Fitting a helical minibinder to ribosomal protein eS24

A protein surface that mixes charged and nonpolar side chains poses a double problem. A binder must cover the nonpolar groups while finding partners for any charges it shields from water. The site considered here, on small ribosomal subunit protein eS24 from an unclassified Candidatus Bathyarchaeota archaeon, is of this kind, with lysine, arginine and glutamate lying among leucine, isoleucine, valine and histidine.

Target sequence: MGPGVHEHHGGEELKLELTSTKNNPLIGRREVAFRVEEKSTPDRSGIKVELATALRVNLDQVYVQEIETKSGTHVTLGVAHVYDDPATALKVEPKHVIKRNEPKAKTEGKEAA

Starting binder, 76 residues: SEDDEEFEQLLELPIEVLEEHVESAYRYAKDDEEARKLIKKLKKLIKDLKEGKISKEEAIRKYAKYYNKVEKIIEN

Backbone model:
């Protein structure tokens, strides 16, 4: 019959917890450790959104560093740098981090017009 | 020029930030042997700079060369 009902949770909320915060006023940034519990490894862009929301800052202020999912668990640990001024981030962050934190450019999708 | 601009930007960074760049690059390099060798050279430059064996200007000239190669490797 029609048993093809499935439960995909594409819109499921990330369970992000801030585990520590260290201010670095000389640079003008916060160094934030976080923990995400989710069945699959969350991507960097999703983590950026959750951090920006939790910290009440703009996305261009948040630079996720390296993340690591603990083997055999649903837990991902990571660190992010959160800058007071986005211009400072572009001067201080390593280029490889900046590049990985850039919004993914969409191919132009001009379907709406 | 872009090379001169990058050199000037690196020269203005505190040594602690340069250390962070190298440690970050190390984590992103993973198993890449070439990147890891270059990172060892970068760590030595920082160590020599901290010990006063080399001026910051001299260190950054070498640092920029090795670091740019590492960036090309790990940005993939």
């Amino acid at each position: 019959m029609g048993p093809g009902v499935h439960e995909h949770h594409g819109g499921e909320e990330l369970k992000l917890e801030l585990t520590s915060t260290k201010n670095n006023p000389l640079i003008g940034r916060r160094e934030v450790a976080f923990r995400v519990e989710e069945k699959s490894t969350p991507d960097r862009s999703g983590i950026k959104v959750e951090l920006a929301t939790a910290l009440r800052v703009n996305l261009d202020q948040v630079y996720v560093q390296e993340i690591e999912t603990k083997s055999g668990t649903h837990v991902t640990l990571g660190v992010a740098h959160v800058y007071d001024d986005p211009a400072t981030a572009l001067k201080v962050e390593p280029k490889h981090v900046i590049k990985r934190n850039e919004p993914k450019a969409k191919t132009e999708g001009k379907e709406a017009a | 020029s872009e090379d001169d601009e990058e050199f000037e930007q690196l020269l203005e960074l505190p040594i602690e930030v340069l250390e962070e760049h190298v440690e970050s690059a190390y984590r992103y390099a993973k198993d890449d042997e070439e990147a890891r060798k270059l990172i060892k050279k970068l760590k030595k430059l920082i160590k020599d700079l901290k010990e006063g064996k080399i001026s910051k200007e001299e260190a950054i000239r070498k640092y920029a060369k090795y670091y740019n190669k590492v960036e090309k490797i790990i940005e993939n």

None of these binders has been made or assayed, so all structures and binding effects are computed predictions.

In the starting model, the binder meets the target mainly through its second and fourth helices. Each trial makes substitutions in the template, meaning the best binder so far, and is judged against it.

1. The variant with glutamate 20 to lysine and arginine 27 to methionine is predicted to lose much of the template's binding strength. In the template, these helix 2 residues form salt bridges, Glu20 with target Arg29 and Arg27 with target Glu66. Lysine would set a positive charge against the target's arginine, and methionine has no charge to offer its glutamate. The variant cannot be placed reliably on the target, so this explanation is an inference.

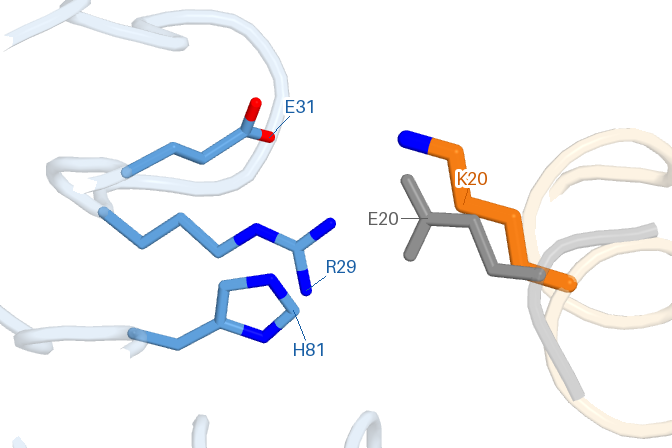
Glutamate 20 to lysine near target Arg29, Glu31 and His81, with the old side chain gray, the new one orange and target residues blue. In every panel, a dashed line is a polar contact in that particular model; the description keeps to bonds found in a majority of the models.

2. When serine 24 to threonine and arginine 27 to lysine are applied, binding should weaken greatly in the model. Binder Ser24, on helix 2, hydrogen-bonds to target His96. Threonine keeps the hydroxyl but adds a branch that helices tolerate less well, while lysine keeps the charge facing target Glu66 but offers fewer hydrogen-bonding options. No dependable complex emerges to show which difference matters.

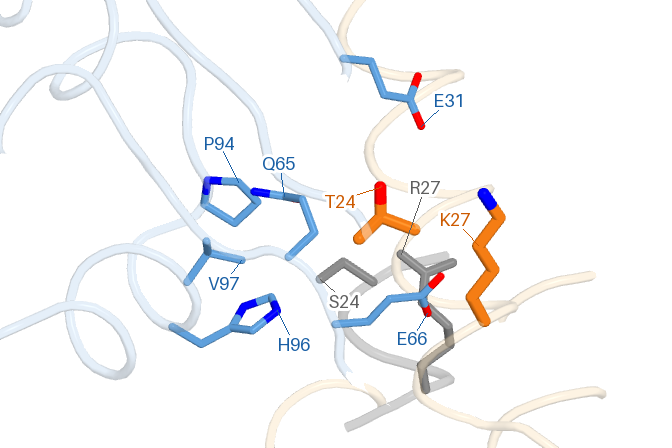
Serine 24 to threonine and arginine 27 to lysine, near target Gln65, Glu66 and His96.

3. According to the model, arginine 27 to phenylalanine with tyrosine 28 to leucine likely diminishes binding severely. Binder Tyr28 lies against target His96 and Arg100 and hydrogen-bonds to the backbone of target Gln65. Leucine has neither its ring nor its hydroxyl, and phenylalanine cannot form the neighboring salt bridge. Either loss could explain why the variant finds no convincing bound position.

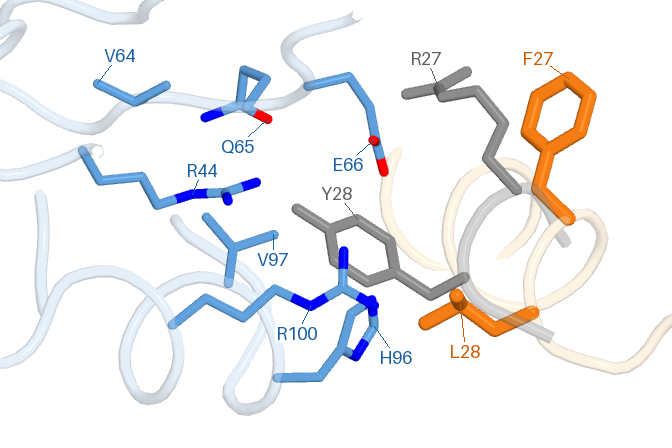
Arginine 27 to phenylalanine and tyrosine 28 to leucine, beside target Gln65, Glu66, His96 and Arg100.

4. Introduce serine 24 to arginine and alanine 25 to threonine, and the result is a steep decline in predicted binding. Both small binder residues sit by target His96, which Ala25 only grazes. Larger side chains may crowd the histidine, and the serine's hydrogen bond is forfeited, although the variant's placement is too uncertain to confirm any clash.

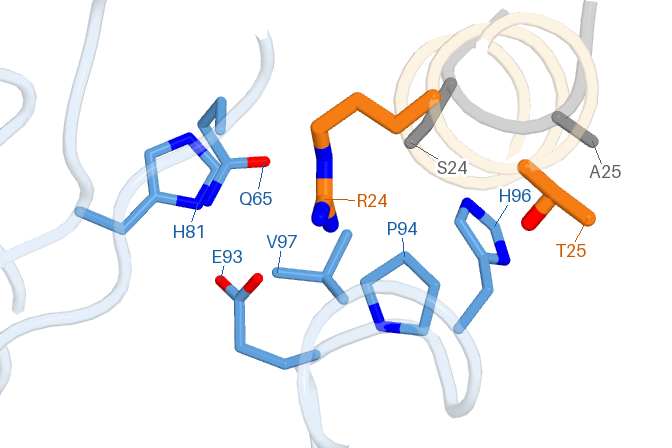
Serine 24 to arginine and alanine 25 to threonine, overlaid on the template's pose near target Pro94 and His96.

5. For leucine 13 to lysine with serine 24 to methionine, the prediction is that binding deteriorates sharply. Binder Leu13, in a loop, lightly brushes target Lys91 and Val92, and methionine removes the hydroxyl that meets target His96. Again there is no trustworthy structure. Three different replacements for Ser24 have now accompanied large losses, which suggests that the serine matters, though none was tried alone.

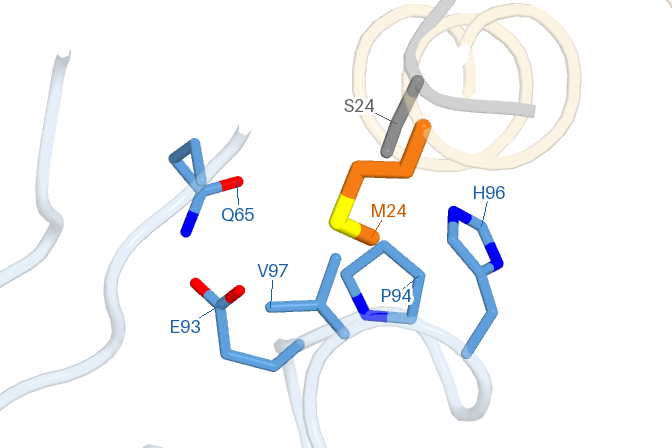
Serine 24 to methionine, overlaid on the template's pose near target Gln65, Pro94 and His96.

6. The modelled complex with alanine 25 to leucine and lysine 50 to glutamate holds together less tightly than the template's. Binder Leu25 now presses against target His96, but binder Glu71 loses its hydrogen bond and packing with that histidine. The larger side chain seems to gain one contact at the expense of better ones. Position 50, on binder helix 3, makes no lasting target contact in either form.

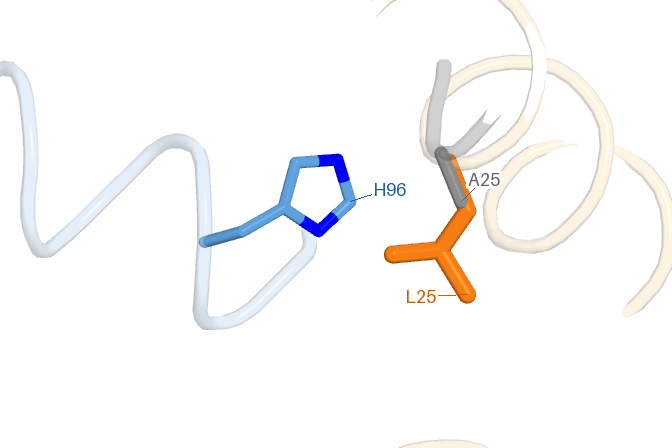
Alanine 25 to leucine beside target His96.

7. The interaction made by the variant with leucine 13 to glutamate and glutamate 20 to aspartate loses predicted strength against the template. Binder Asp20 keeps the salt bridge to target Arg29 and avoids the like charge of target Glu31, while binder Glu13 rests on target Val92. Packing also increases elsewhere, yet binder Glu71 and Ile74 lose hydrogen bonds to the target's His96 backbone and Arg100, respectively. These helix 4 losses may outweigh the gains.

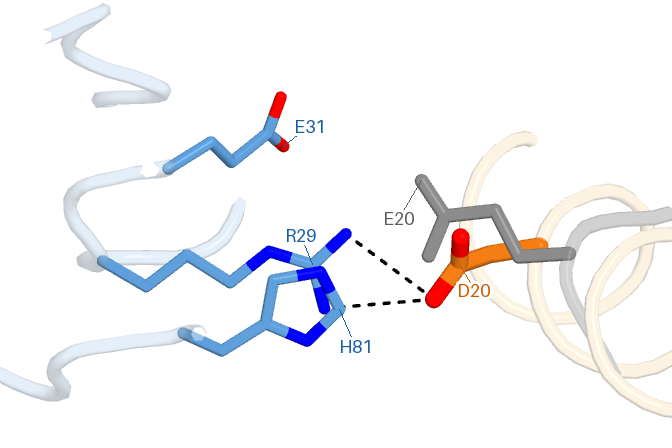
Glutamate 20 to aspartate near target Arg29, Glu31 and His81.

8. When arginine 27 to asparagine and glutamate 71 to isoleucine are applied, binding is expected to weaken. Binder Asn27 still reaches target Glu66, but a hydrogen bond replaces the salt bridge. Binder Ile71 touches target His96 without the hydrogen bonds that glutamate makes to its side chain and backbone. Both positions stay in contact, so the cost plausibly lies in the lost polar chemistry.

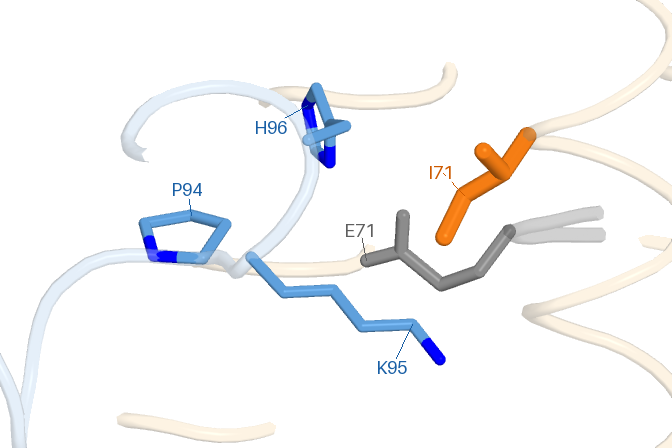
Glutamate 71 to isoleucine alongside target Pro94, Lys95 and His96.

9. According to the model, glutamate 16 to phenylalanine with lysine 72 to aspartate likely enhances binding. Binder Glu16, on helix 2, has no steady partner, whereas the new ring covers Leu26 and Ile27 in a target loop. Binder Glu75 also gains a salt bridge to target Arg100, as binder Ile74 loses its hydrogen bond there. Position 72 stays clear of the target, so nonpolar burial is an attractive explanation, though unproven. This variant becomes the template.

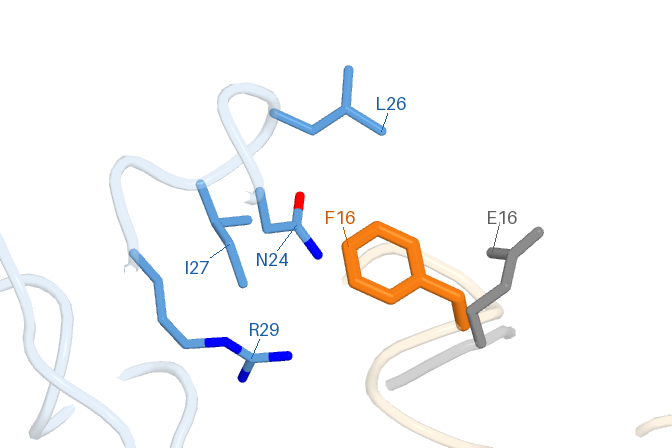
Glutamate 16 to phenylalanine near target Asn24, Leu26, Ile27 and Arg29.

10. Introduce glutamate 20 to aspartate and glutamate 75 to methionine, and a large decline in computed binding follows. Binder Asp20 has the same charged neighbors as the glutamate it replaces. Met75, on binder helix 4, lies against target Lys95, His96 and Lys99 but gives up salt bridges to Lys99 and Arg100. Binder Tyr28 also loses a hydrogen bond to target Arg44. Nonpolar contact appears to be a poor exchange for charge pairing on this basic target helix.

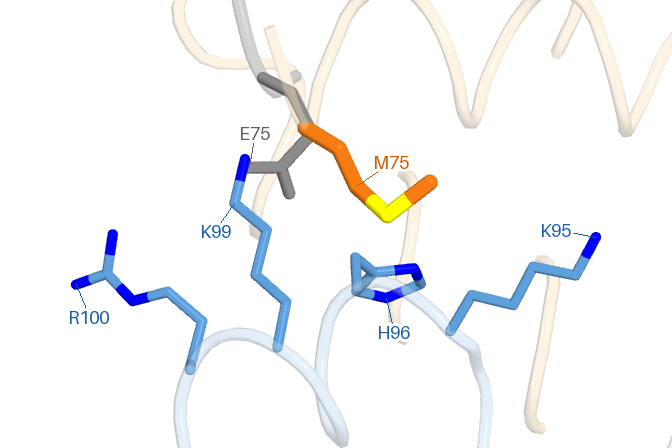
Glutamate 75 to methionine among target Lys95, His96, Lys99 and Arg100.

11. For phenylalanine 16 to leucine with valine 17 to aspartate, the verdict is that modelled binding deteriorates greatly. Leucine offers less surface to target Leu26 and Ile27. Binder Val17 sits against target Val92, where an aspartate would probably have to shed water without gaining a countercharge. With no reliable bound arrangement, the two effects remain conjecture.

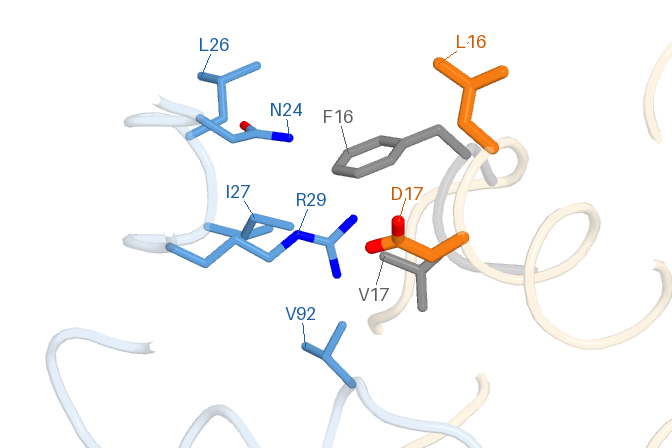
Phenylalanine 16 to leucine and valine 17 to aspartate, near target Leu26, Ile27 and Val92.

12. The complex with phenylalanine 16 to isoleucine and glutamate 71 to glutamine is predicted to be less tight than the template's. Binder Ile16 makes no stable contact with the target loop that the ring covers. Binder Gln71 still hydrogen-bonds to target His96, but lacks a charge, and its backbone partner shifts from target Lys95 to His96. Nonpolar character alone may be insufficient at position 16.

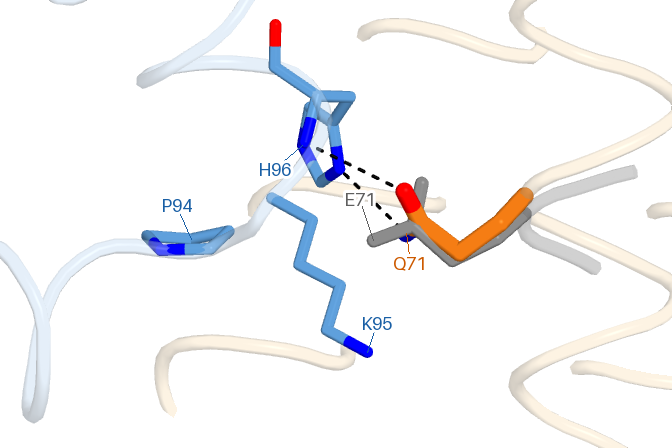
Glutamate 71 to glutamine beside target Pro94, Lys95 and His96.

13. The interaction made by the variant with phenylalanine 16 to glutamine and glutamate 71 to alanine loses computed strength against the template. Neither new side chain engages the target steadily. Binder Tyr67 picks up packing and a backbone hydrogen bond at target Lys95, but this apparently cannot repay the contacts lost at target Leu26, Ile27 and His96.

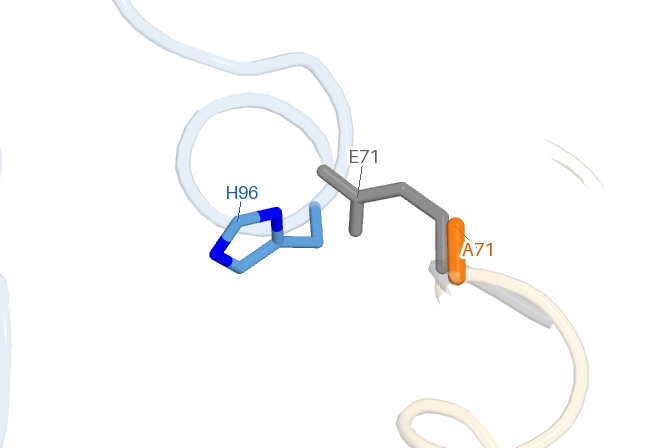
Glutamate 71 to alanine near target His96, with the template overlaid on the variant's pose.

14. When tyrosine 67 to glutamate and glutamate 71 to leucine are applied, binding is expected to weaken greatly. Binder Tyr67 skims target Pro94 and His96, and glutamate loses even that contact. Binder Leu71 packs against target Lys95 and His96 without hydrogen bonds, and the bridge from binder Glu75 to target Arg100 disappears. Helix 4 again seems to need polar attachments.

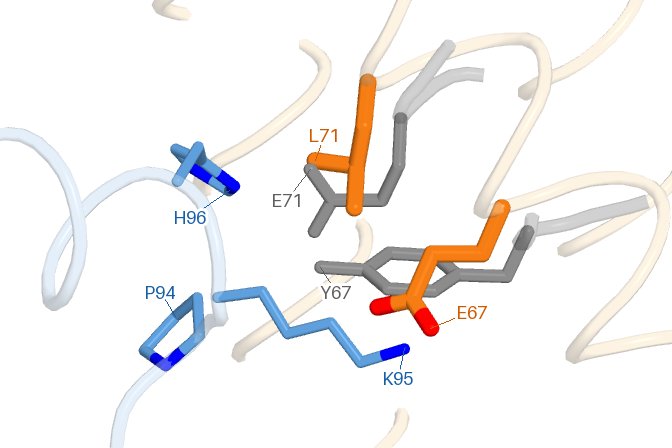
Tyrosine 67 to glutamate and glutamate 71 to leucine, facing target Pro94, Lys95 and His96.

15. According to the model, glutamate 6 to aspartate with leucine 42 to methionine likely enhances binding by a wide margin. Asp6, on binder helix 1, retains the salt bridge to target Lys95, while Met42, on helix 3, has no regular target contact. Binder Tyr67 gains packing and a backbone hydrogen bond at that lysine, and binder Arg27 gains packing against target Glu66. However, binder Phe16 leaves target Leu26, and binder Glu71 releases the lysine's backbone. These exchanges do not readily explain so large a gain. This variant becomes the template.

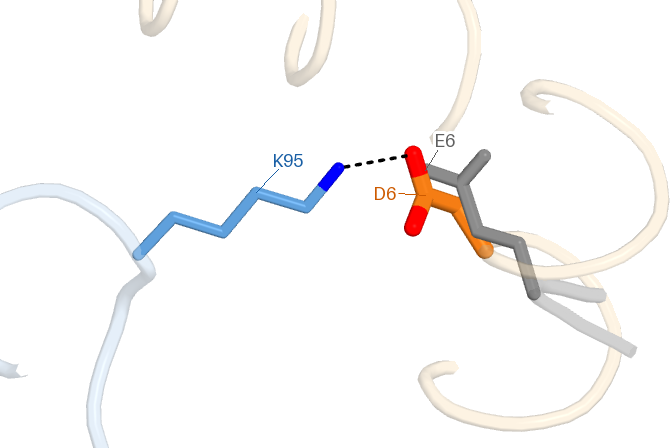
Glutamate 6 to aspartate beside target Lys95.

16. Introduce leucine 13 to arginine and glutamate 20 to tyrosine, and predicted binding falls steeply. Binder position 13 trades packing against target Val92 for packing and a backbone hydrogen bond at Lys91. Binder Tyr20 makes extensive contacts, including hydrogen bonds to target Gln65 and Glu93. Yet the salt bridge to target Arg29 is gone, as is the bond from binder Tyr28 to target Arg44, suggesting that added contacts need not replace well-matched ones.

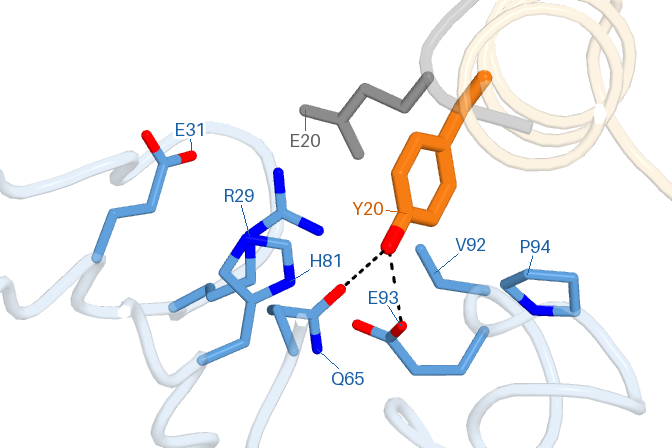
Glutamate 20 to tyrosine near target Arg29, Gln65, His81 and Glu93.

17. For aspartate 6 to glutamate with glutamate 75 to aspartate, the prediction is that binding holds about steady. Binder Glu6 still pairs with target Lys95, and binder Asp75 with target Lys99 and Arg100. Charge may matter more than length at both positions, which cautions against crediting Asp6 alone for the gain in trial 15. The template is retained.

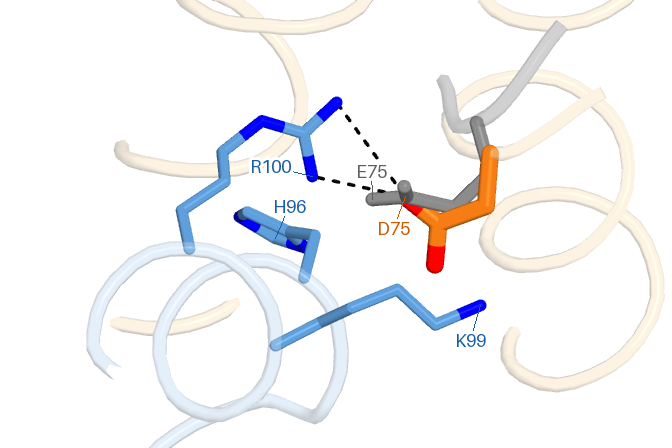
Glutamate 75 to aspartate near target His96, Lys99 and Arg100.

The best design comes from trial 15 and is predicted to bind far better than the start, with a confidently modelled interface. It carries glutamate 6 to aspartate, glutamate 16 to phenylalanine, leucine 42 to methionine and lysine 72 to aspartate.

Final sequence: SEDDEDFEQLLELPIFVLEEHVESAYRYAKDDEEARKLIKKMKKLIKDLKEGKISKEEAIRKYAKYYNKVEDIIEN

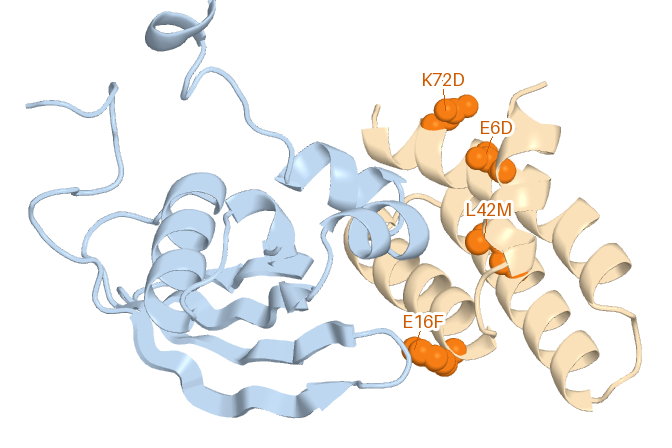
The whole final complex, with the target pale blue, the binder pale orange and side chains that differ from the start as orange spheres.

The predictions favor a binder that answers the target's charges individually. Acidic residues at binder positions 6 and 75 meet target Lys95 and the Lys99 and Arg100 pair, while binder Glu20 meets target Arg29 and binder Arg27 meets target Glu66. Around target His96, the favored binder residues are a small hydrogen-bonding Ser24, a compact Ala25, an aromatic Tyr28 and a hydrogen-bonding Glu71, with Ile74 adding packing. Binder His21 and Tyr67 hold the nearby target backbone. The nonpolar patches are best served by binder Phe16 over target Ile27, and by binder Leu13 and Val17 against target Val92.

Because every substitution comes paired with another, these preferences are inferences. Within that limit, the predictions argue against enlarging binder positions 24 and 25, putting charge at 13 or 17, removing the rings at 16 and 28, or trading salt bridges and hydrogen bonds for extra packing.